User: How does this nanobody sit on its target, an archaeal thioredoxin-like fold domain-containing protein?

Target: MTIYLEVITSPNCPHSPRAVRLAQNVLKEMHGVAFQEVSMITSQGMQIAQAYGVNATPAIVLNGRISFVGVPAKKVLQKMLDEELKKETEKNSYFF

Starting nanobody: EVQLVESGGGLVQAGGSLRLSCVASGIGFDLDNMAWYRQPPGNERDWVATIEGDSTRYADSVKGRFTVSRDNAKNTLYLQMNSLEPEDTATYYCWDLRRHIWGQGTLVTVSS

Here is the predicted structure of the unmutated complex.
């Protein structure tokens, strides 16, 4: 099972690159997470940000829900990902 | 295997109405966090509406004319489209924001 981590960014936001680097670093130690940066500089990225209801960048979107706005601490991001992975495992086990 | 299948598209005159359906199939599926997108001919997909739990959000271009809803018992997402305009002509897709799954699309053509 794969959970989806998206970092919504904008080109003039100095904190957006920090959020992307943080996500990349955390994912070096984790499996089962697909990562994508979604930049609002493009029309498509703006459309995706609107669908999630993003009003400020960077935003951490986990399985289609905004989980954090800003740059979380590494341990906070790790905890959020671990909890979401547990939820996905429990859902799949429930339907075996 | 989880699948989304849209239906209800067709040819309609401006000012008319259509209701689109998106039927979800697969074990363990829910419709808690879903969106509608549309792709006008020759253009990128545009966000139309999101339903997340009991909350709904709409693109400005459709606000007041379109309504998203769902029936969890039927695993079906709906898009009610009223006061249709030629600019609403597009292939409409449902999107599962949690699972990142698209449907195949249903074509809506609005004529003058």
């Amino acid at each position: 099972m794969t959970i989806y981590l998206e970092v919504i960014t904008s080109p003039n936001c100095p904190h957006s690159p920090r959020a992307v680097r943080l996500a990349q670093n955390v994912l070096k130690e984790m499996h089962g997470v697909a990562f994508q940066e979604v930049s609002m500089i493009t029309s498509q990225g703006m459309q995706i940000a609107q669908a999630y209801g993003v009003n400020a960048t960077p935003a951490i979107v986990l399985n289609g829900r905004i989980s954090f706005v800003g740059v979380p601490a590494k341990k906070v991001l790790q905890k959020m990902l671990d909890e979401e992975l547990k939820k996905e495992t429990e859902k799949n086990s429930y339907f075996f | 295997e989880v699948q989304l299948v849209e239906s209800g598209g067709g040819l309609v005159q401006a000012g008319g109405s259509l209701r689109l359906s998106c039927v979800a199939s697969g074990i363990g599926f829910d419709l808690d966090n879903m969106a509608w997108y549309r792709q006008p001919p020759g253009n990128e997909r545009d966000w139309v509406a999101t339903i997340e739990g009991d909350s709904t959000r709409y693109a400005d271009s459709v606000k007041g004319r379109f309504t998203v809803s769902r029936d969890n018992a039927k695993n079906t997402l709906y898009l009610q489209m009223n006061s249709l305009e030629p600019e609403d002509t597009a292939t409409y897709y449902c999107w599962d924001l949690r699972r990142h799954i698209w449907g195949q699309g249903t074509l809506v053509t609005v004529s003058s």

Expert: Every structure and binding effect described here is a computed prediction, not a measurement. Numbering runs sequentially along each chain, without an antibody scheme.

The binder's Trp47, Thr50 and Arg57 hydrogen-bond along the target's Gln47–Tyr52 helix, while Tyr37 and Leu97 pack against it. Asp32 and Glu52 form salt bridges with target Arg65, and Asn33 bonds to the neighboring Gly64 backbone. In CDR3, Arg98 pairs with target Glu88 and His100 meets Tyr4 and Glu6. In CDR1, Asp30 reaches target Lys91 and Ile27 rests on Phe95.

User: Is R57Q with H100V a gain-of-affinity change?

Expert: No, predicted affinity drops sharply, and no reliable pose emerges. Binder Arg57 bonds to the backbone of target Ala51 and Tyr52, which shorter glutamine may not reach. Valine cannot reproduce His100's hydrogen bond to target Glu6. Either loss could be responsible.

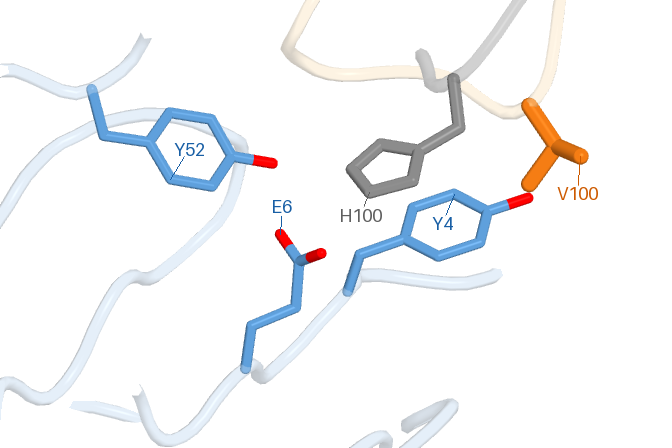
H100V, overlaid on the earlier pose, with the old side chain gray, the new one orange and target Tyr4, Glu6 and Tyr52 blue. These views use one predicted model apiece and draw its polar contacts as dashes; only those that persist from model to model count as bonds in the text.

User: Could T50S, R57K and R98S boost binding?

Expert: No, they likely reduce it greatly. The complex is too uncertain to read, but serine cannot keep Arg98's salt bridge to target Glu88, and lysine offers the helix backbone fewer hydrogen-bonding options than Arg57.

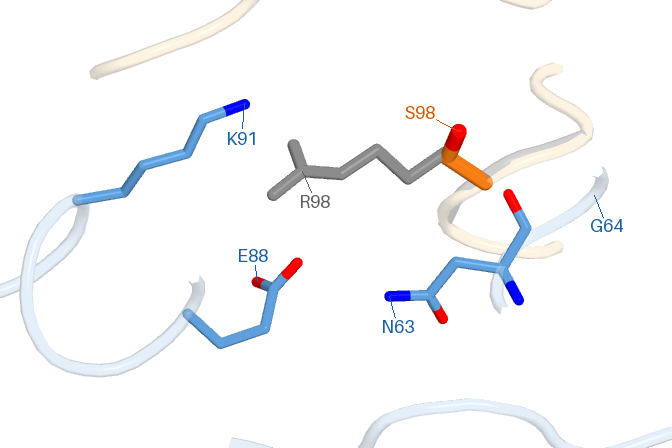
R98S overlaid on the earlier pose, near target Asn63, Glu88 and Lys91.

User: Rate R57K with R98K as positive, negative or null for affinity.

Expert: Strongly negative, most likely, with no trustworthy pose. Both substitutions preserve charge, which suggests that arginine's flat, multiply bonding tip matters at one or both positions.

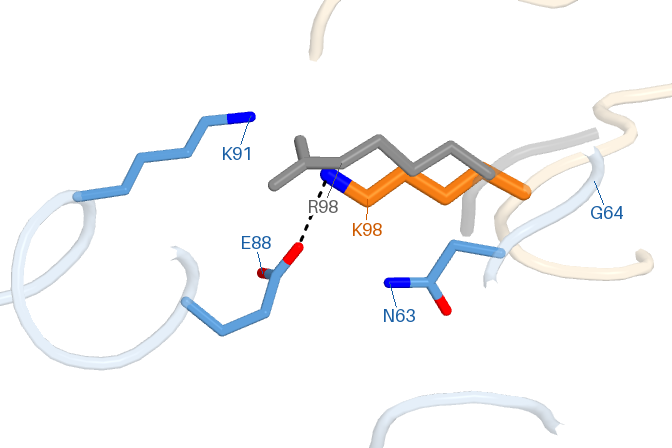
R98K near target Asn63, Glu88 and Lys91.

User: If you tried L97I, R98G and H100N, what would you anticipate?

Expert: A steep predicted decline, without a settled pose. Glycine removes the side chain pairing with target Glu88, while the other substitutions alter the residues packing on Tyr52 and Tyr4. Their shares cannot be separated.

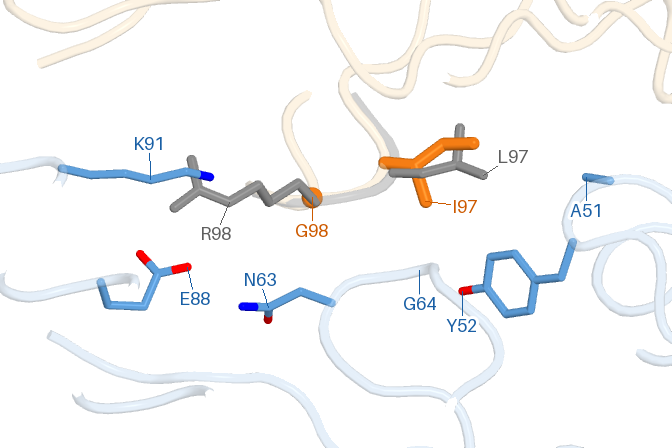
L97I and R98G near target Tyr52, Asn63 and Glu88.

User: Does N33R with E52D gain affinity?

Expert: Yes, predicted affinity improves, and this variant becomes the incumbent, the design to beat. Where Asn33 bonds to the target's Gly64 backbone, Arg33 bonds to that of Asn63 and packs against Arg65 despite their like charges. Asp52 gives up glutamate's packing but keeps the salt bridge to Arg65, so nearby acids may offset the repulsion. Binder Arg57 also trades packing on Gly53 for a bond to the Gln50 backbone.

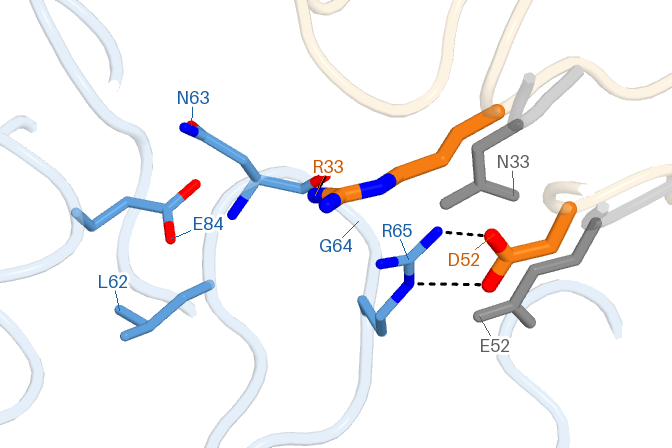
N33R and E52D beside target Asn63, Gly64 and Arg65.

User: Could T50I and G53Y strengthen binding?

Expert: No, they likely weaken it greatly, leaving no dependable pose. Isoleucine lacks the hydroxyl Thr50 can offer the target's Ala51 backbone. Binder Gly53 only grazes Arg65, but tyrosine there might crowd or stiffen the loop.

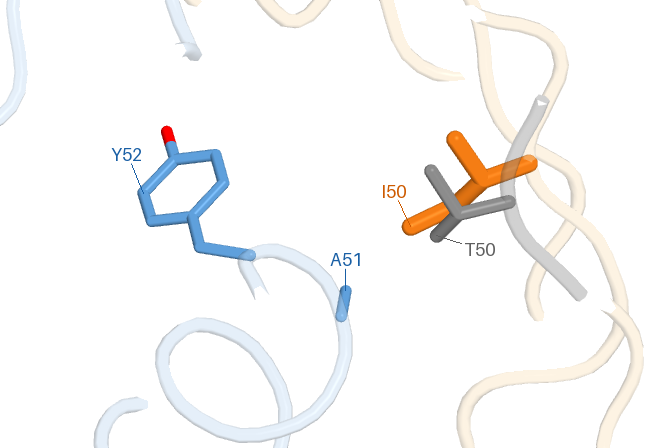
T50I beside target Ala51 and Tyr52.

User: How would you rate D32L, R33N and L97N?

Expert: Null, most likely, so the incumbent stays. Leu32 loses the salt bridge to target Arg65, Asn33 returns to the Gly64 backbone, and Asn97 merely brushes Tyr52. Framework contacts with target Ala51 and Ser43 disappear too. The contacts do not explain why so much loss is tolerated.

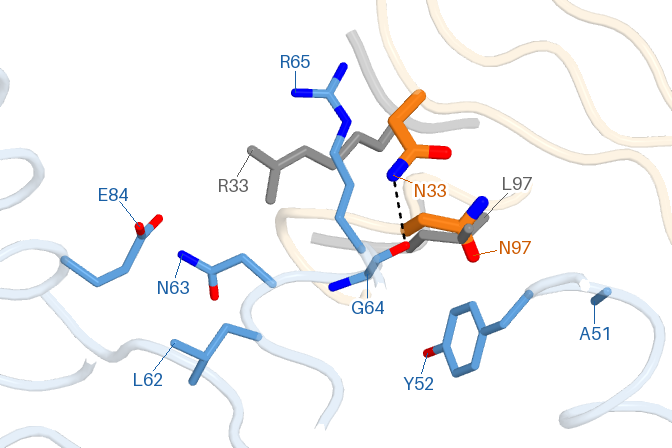
R33N and L97N near target Tyr52, Asn63, Gly64 and Arg65.

User: What would you expect from I27M, D32W and R33Y?

Expert: A large decline in modelled binding. Tyr33 packs on and hydrogen-bonds to target Arg65, but the Asn63 bond is gone. Met27 and Trp32 find no stable partners, giving up Phe95 packing and an Arg65 salt bridge, and binder Arg57 releases Gln50. That bridge's loss is tolerated in the previous variant, so it is unlikely to be the whole explanation.

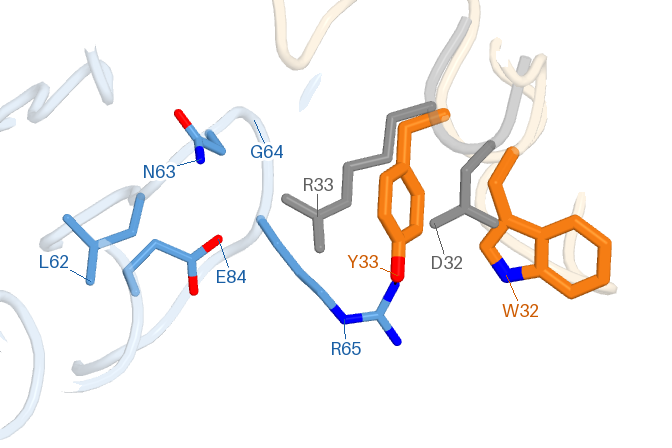
R33Y and D32W near target Asn63, Gly64 and Arg65.

User: Is D52E with H100V an affinity gain?

Expert: No, computed affinity falls heavily, and the pose is unresolved. Glutamate can still pair with target Arg65, as the starting design shows, whereas valine cannot bond to Glu6. That casts suspicion on H100V without isolating it.

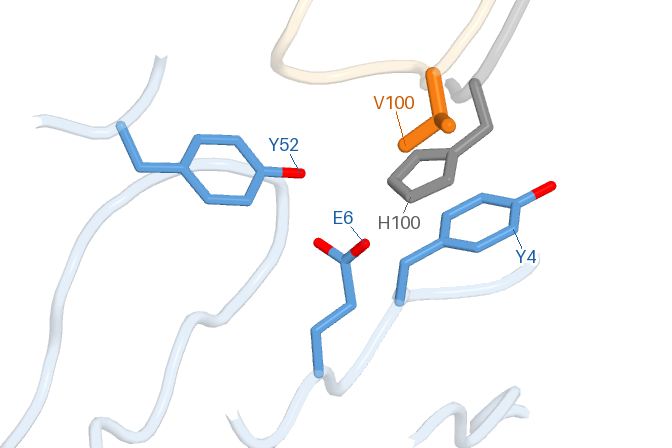
H100V near target Tyr4, Glu6 and Tyr52.

User: Could I27F, R98H and H100R boost binding?

Expert: Yes, they likely do, and all three enter the incumbent. Arg100 keeps the packing on target Tyr4 and turns the Glu6 hydrogen bond into a salt bridge. His98 still packs on Asn63 and hydrogen-bonds to Glu88, without Arg98's like-charge encounter with Lys91. Better charge placement plausibly helps, since Phe27 loses steady contact with Phe95. Elsewhere, binder Arg57 regains target Gly53 and Tyr37 leaves Ala51.

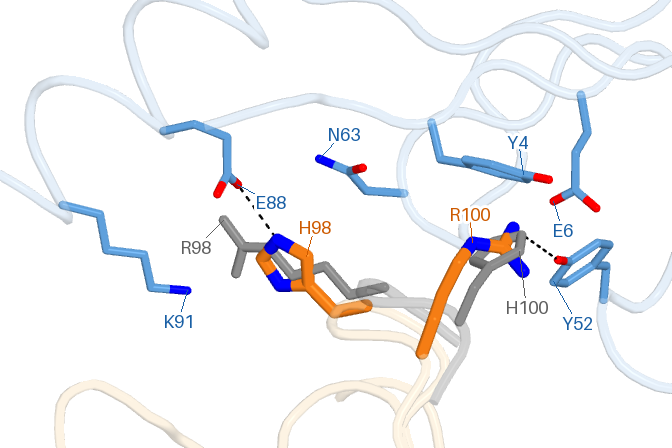
R98H and H100R with target Tyr4, Glu6, Asn63, Glu88 and Lys91.

User: Rate D52P with L97I for affinity.

Expert: Very negative, most likely, with no credible pose. Proline removes the charge facing target Arg65 and constrains the backbone. Isoleucine may also pack differently on target Tyr52, though position 97 accepts asparagine in an earlier variant.

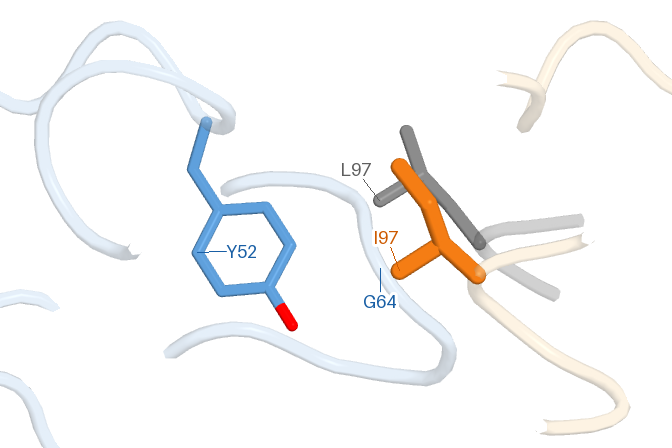
L97I overlaid on the earlier pose, near target Tyr52 and Gly64.

User: And if you tried D30E with D52F?

Expert: I would predict a major decline. Glu30 scarcely reaches target Lys91, losing Asp30's salt bridge. Phe52 packs on Arg65 without balancing its charge, while binder Asp32 and Arg33 lose their bridge and packing there. The cluster around Arg65 seems to work as a unit.

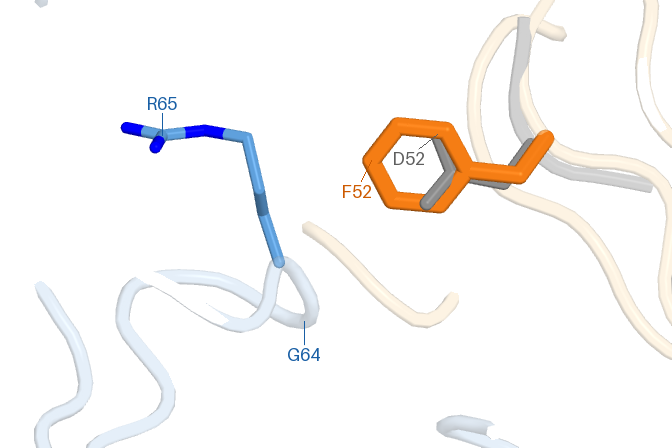
D52F beside target Gly64 and Arg65.

User: Do D52E and H98Y raise affinity?

Expert: No, they are predicted to lower it greatly. Yet Glu52 keeps the salt bridge to target Arg65, Tyr98 keeps the Asn63 and Glu88 contacts, and binder Arg99 is no longer close to like-charged Lys91. The contacts leave this unexplained, though both replacements are longer and might fit less well.

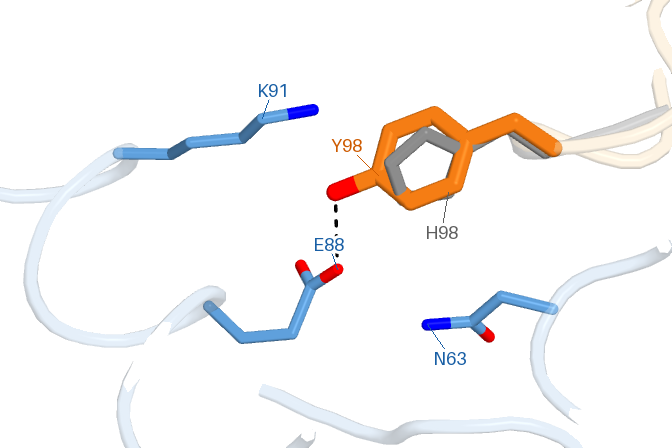
H98Y near target Asn63, Glu88 and Lys91.

User: Could R33W, G53A and R57Y improve binding?

Expert: No, they likely reduce it severely, and the binder shifts to another pose. Position 33 leaves target Asn63 and Arg65 for Lys79, Met80 and Glu83. Position 57 leaves Ala51–Gly53 for Val76, and Ala53 has no lasting contact. The new contacts apparently fail to replace the old.

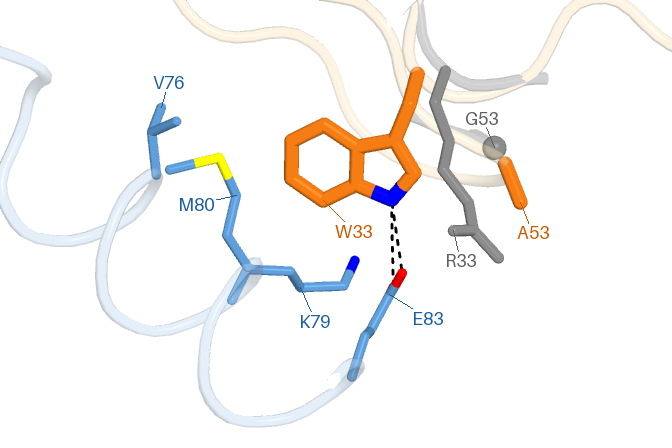
R33W and G53A, with the old binder overlaid on the new pose, near target Val76, Lys79, Met80 and Glu83.

User: Positive, negative or null for F27Y with G28R?

Expert: Null, most likely, so neither is kept. Arg28 packs on target Tyr94 and Phe95, which glycine hardly reaches, while neither ring at 27 makes steady contact. The target's tail may be too mobile to reward added packing.

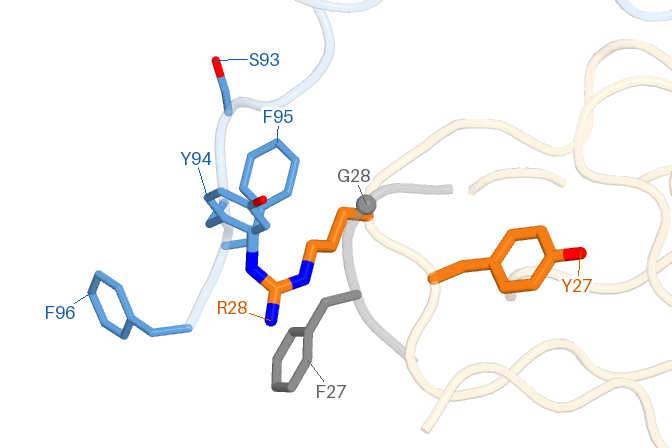
G28R and F27Y near target Tyr94, Phe95 and Phe96.

User: What would you anticipate from F29A with R57W?

Expert: A predicted improvement, and both join the incumbent. Trp57 bonds to the backbone of target Gln50 and Ala51, where Arg57 bonds to Ala51 and Tyr52, and extends its packing across Ala51, Tyr52 and Gly53. Like arginine, tryptophan combines a flat surface with a hydrogen-bond donor, which may suit this helix end. Position 29 has no steady target contact either way, but an indirect effect remains possible.

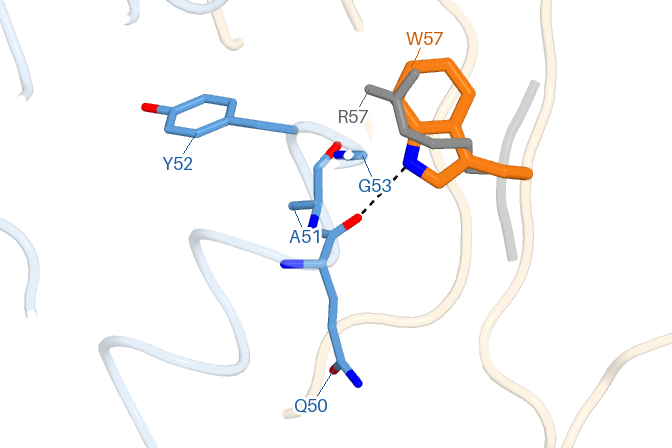
R57W against target Gln50, Ala51, Tyr52 and Gly53.

User: Is T50I with D52F a gain for affinity?

Expert: No, modelled affinity drops steeply, with no convincing pose. Greasy side chains replace both the hydroxyl facing the target's Ala51 backbone and the acid facing Arg65, probably leaving polar groups unsatisfied.

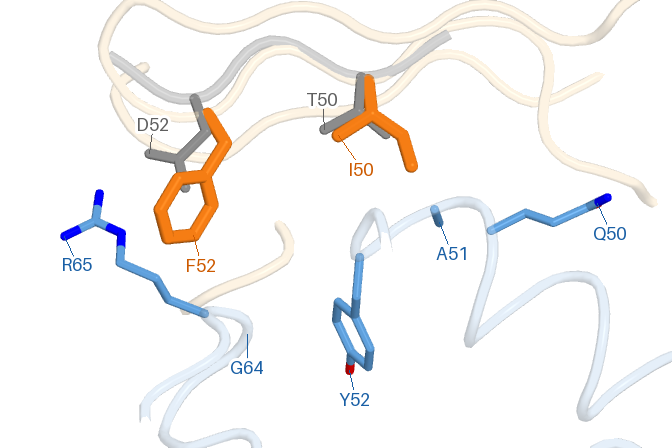
D52F and T50I overlaid on the earlier pose, near target Ala51 and Arg65.

User: Could G28Y, R33K and R100L boost binding?

Expert: No, they likely cut it sharply, and the binder's placement is uncertain. Leucine cannot form Arg100's salt bridge to target Glu6. Lysine keeps Arg33's like charge near Arg65, perhaps without its packing, and Tyr28 adds bulk near Phe95.

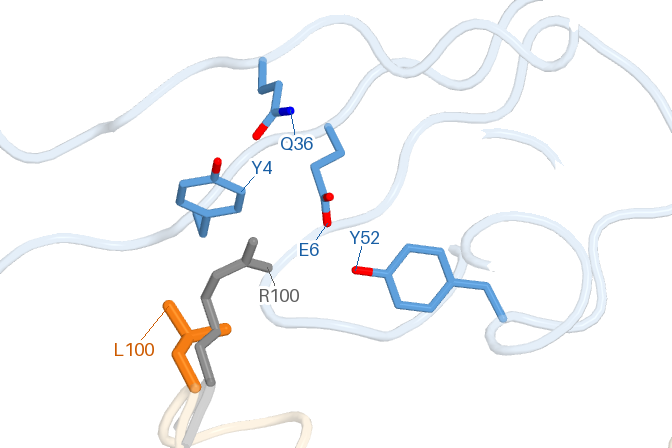
R100L overlaid on the earlier pose, near target Tyr4 and Glu6.

User: How do G28N, D52S and R100P rate?

Expert: Strongly negative, most likely, with no firm pose. Position 28 has little contact to lose, but serine and proline remove the charges pairing with target Arg65 and Glu6, the more plausible causes.

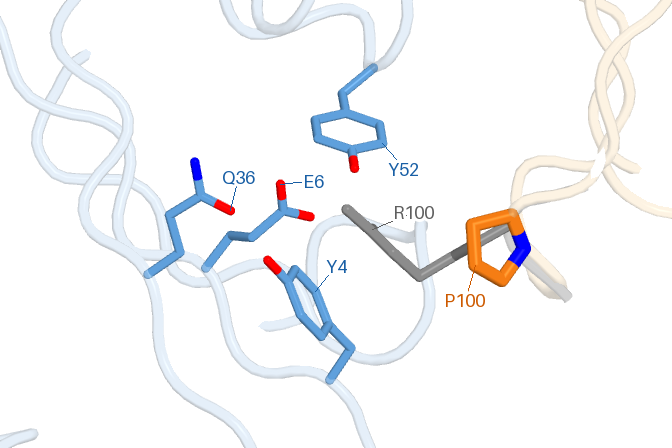
R100P overlaid on the earlier pose, near target Tyr4 and Glu6.

User: Which design is best overall?

Expert: The incumbent carrying I27F, F29A, N33R, E52D, R57W, R98H and H100R. It is predicted to bind far better than the start, with a confidently modelled interface in which Phe27 does rest on target Phe95.

Final nanobody: EVQLVESGGGLVQAGGSLRLSCVASGFGADLDRMAWYRQPPGNERDWVATIDGDSTWYADSVKGRFTVSRDNAKNTLYLQMNSLEPEDTATYYCWDLHRRIWGQGTLVTVSS

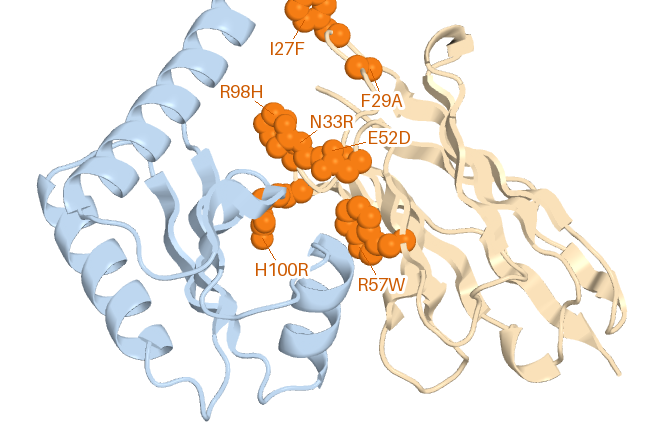
The final complex, with the target pale blue, the binder pale orange and side chains differing from the start as orange spheres.

User: What does this target want from a binder?

Expert: The predictions favor matched partners at three patches. At the target's Gln47–Gly53 stretch, they favor a broad hydrogen-bonding side chain at binder position 57, best of all tryptophan, supported by Trp47 and Thr50. At target Arg65, they favor a short acid at 52 with Arg33 packed alongside. For target Glu6 and Glu88, they favor Arg100 and His98, which supply partners for both acids with less positive charge near Lys91.

Binder positions 32 and 97 look more forgiving, and extra packing on the target's tail brings no evident benefit. The predictions argue against losing the acid at 52, placing aliphatic side chains at 50 or 100, and assuming that lysine can stand in for arginine. Because every variant combines substitutions, each single-position preference remains an inference.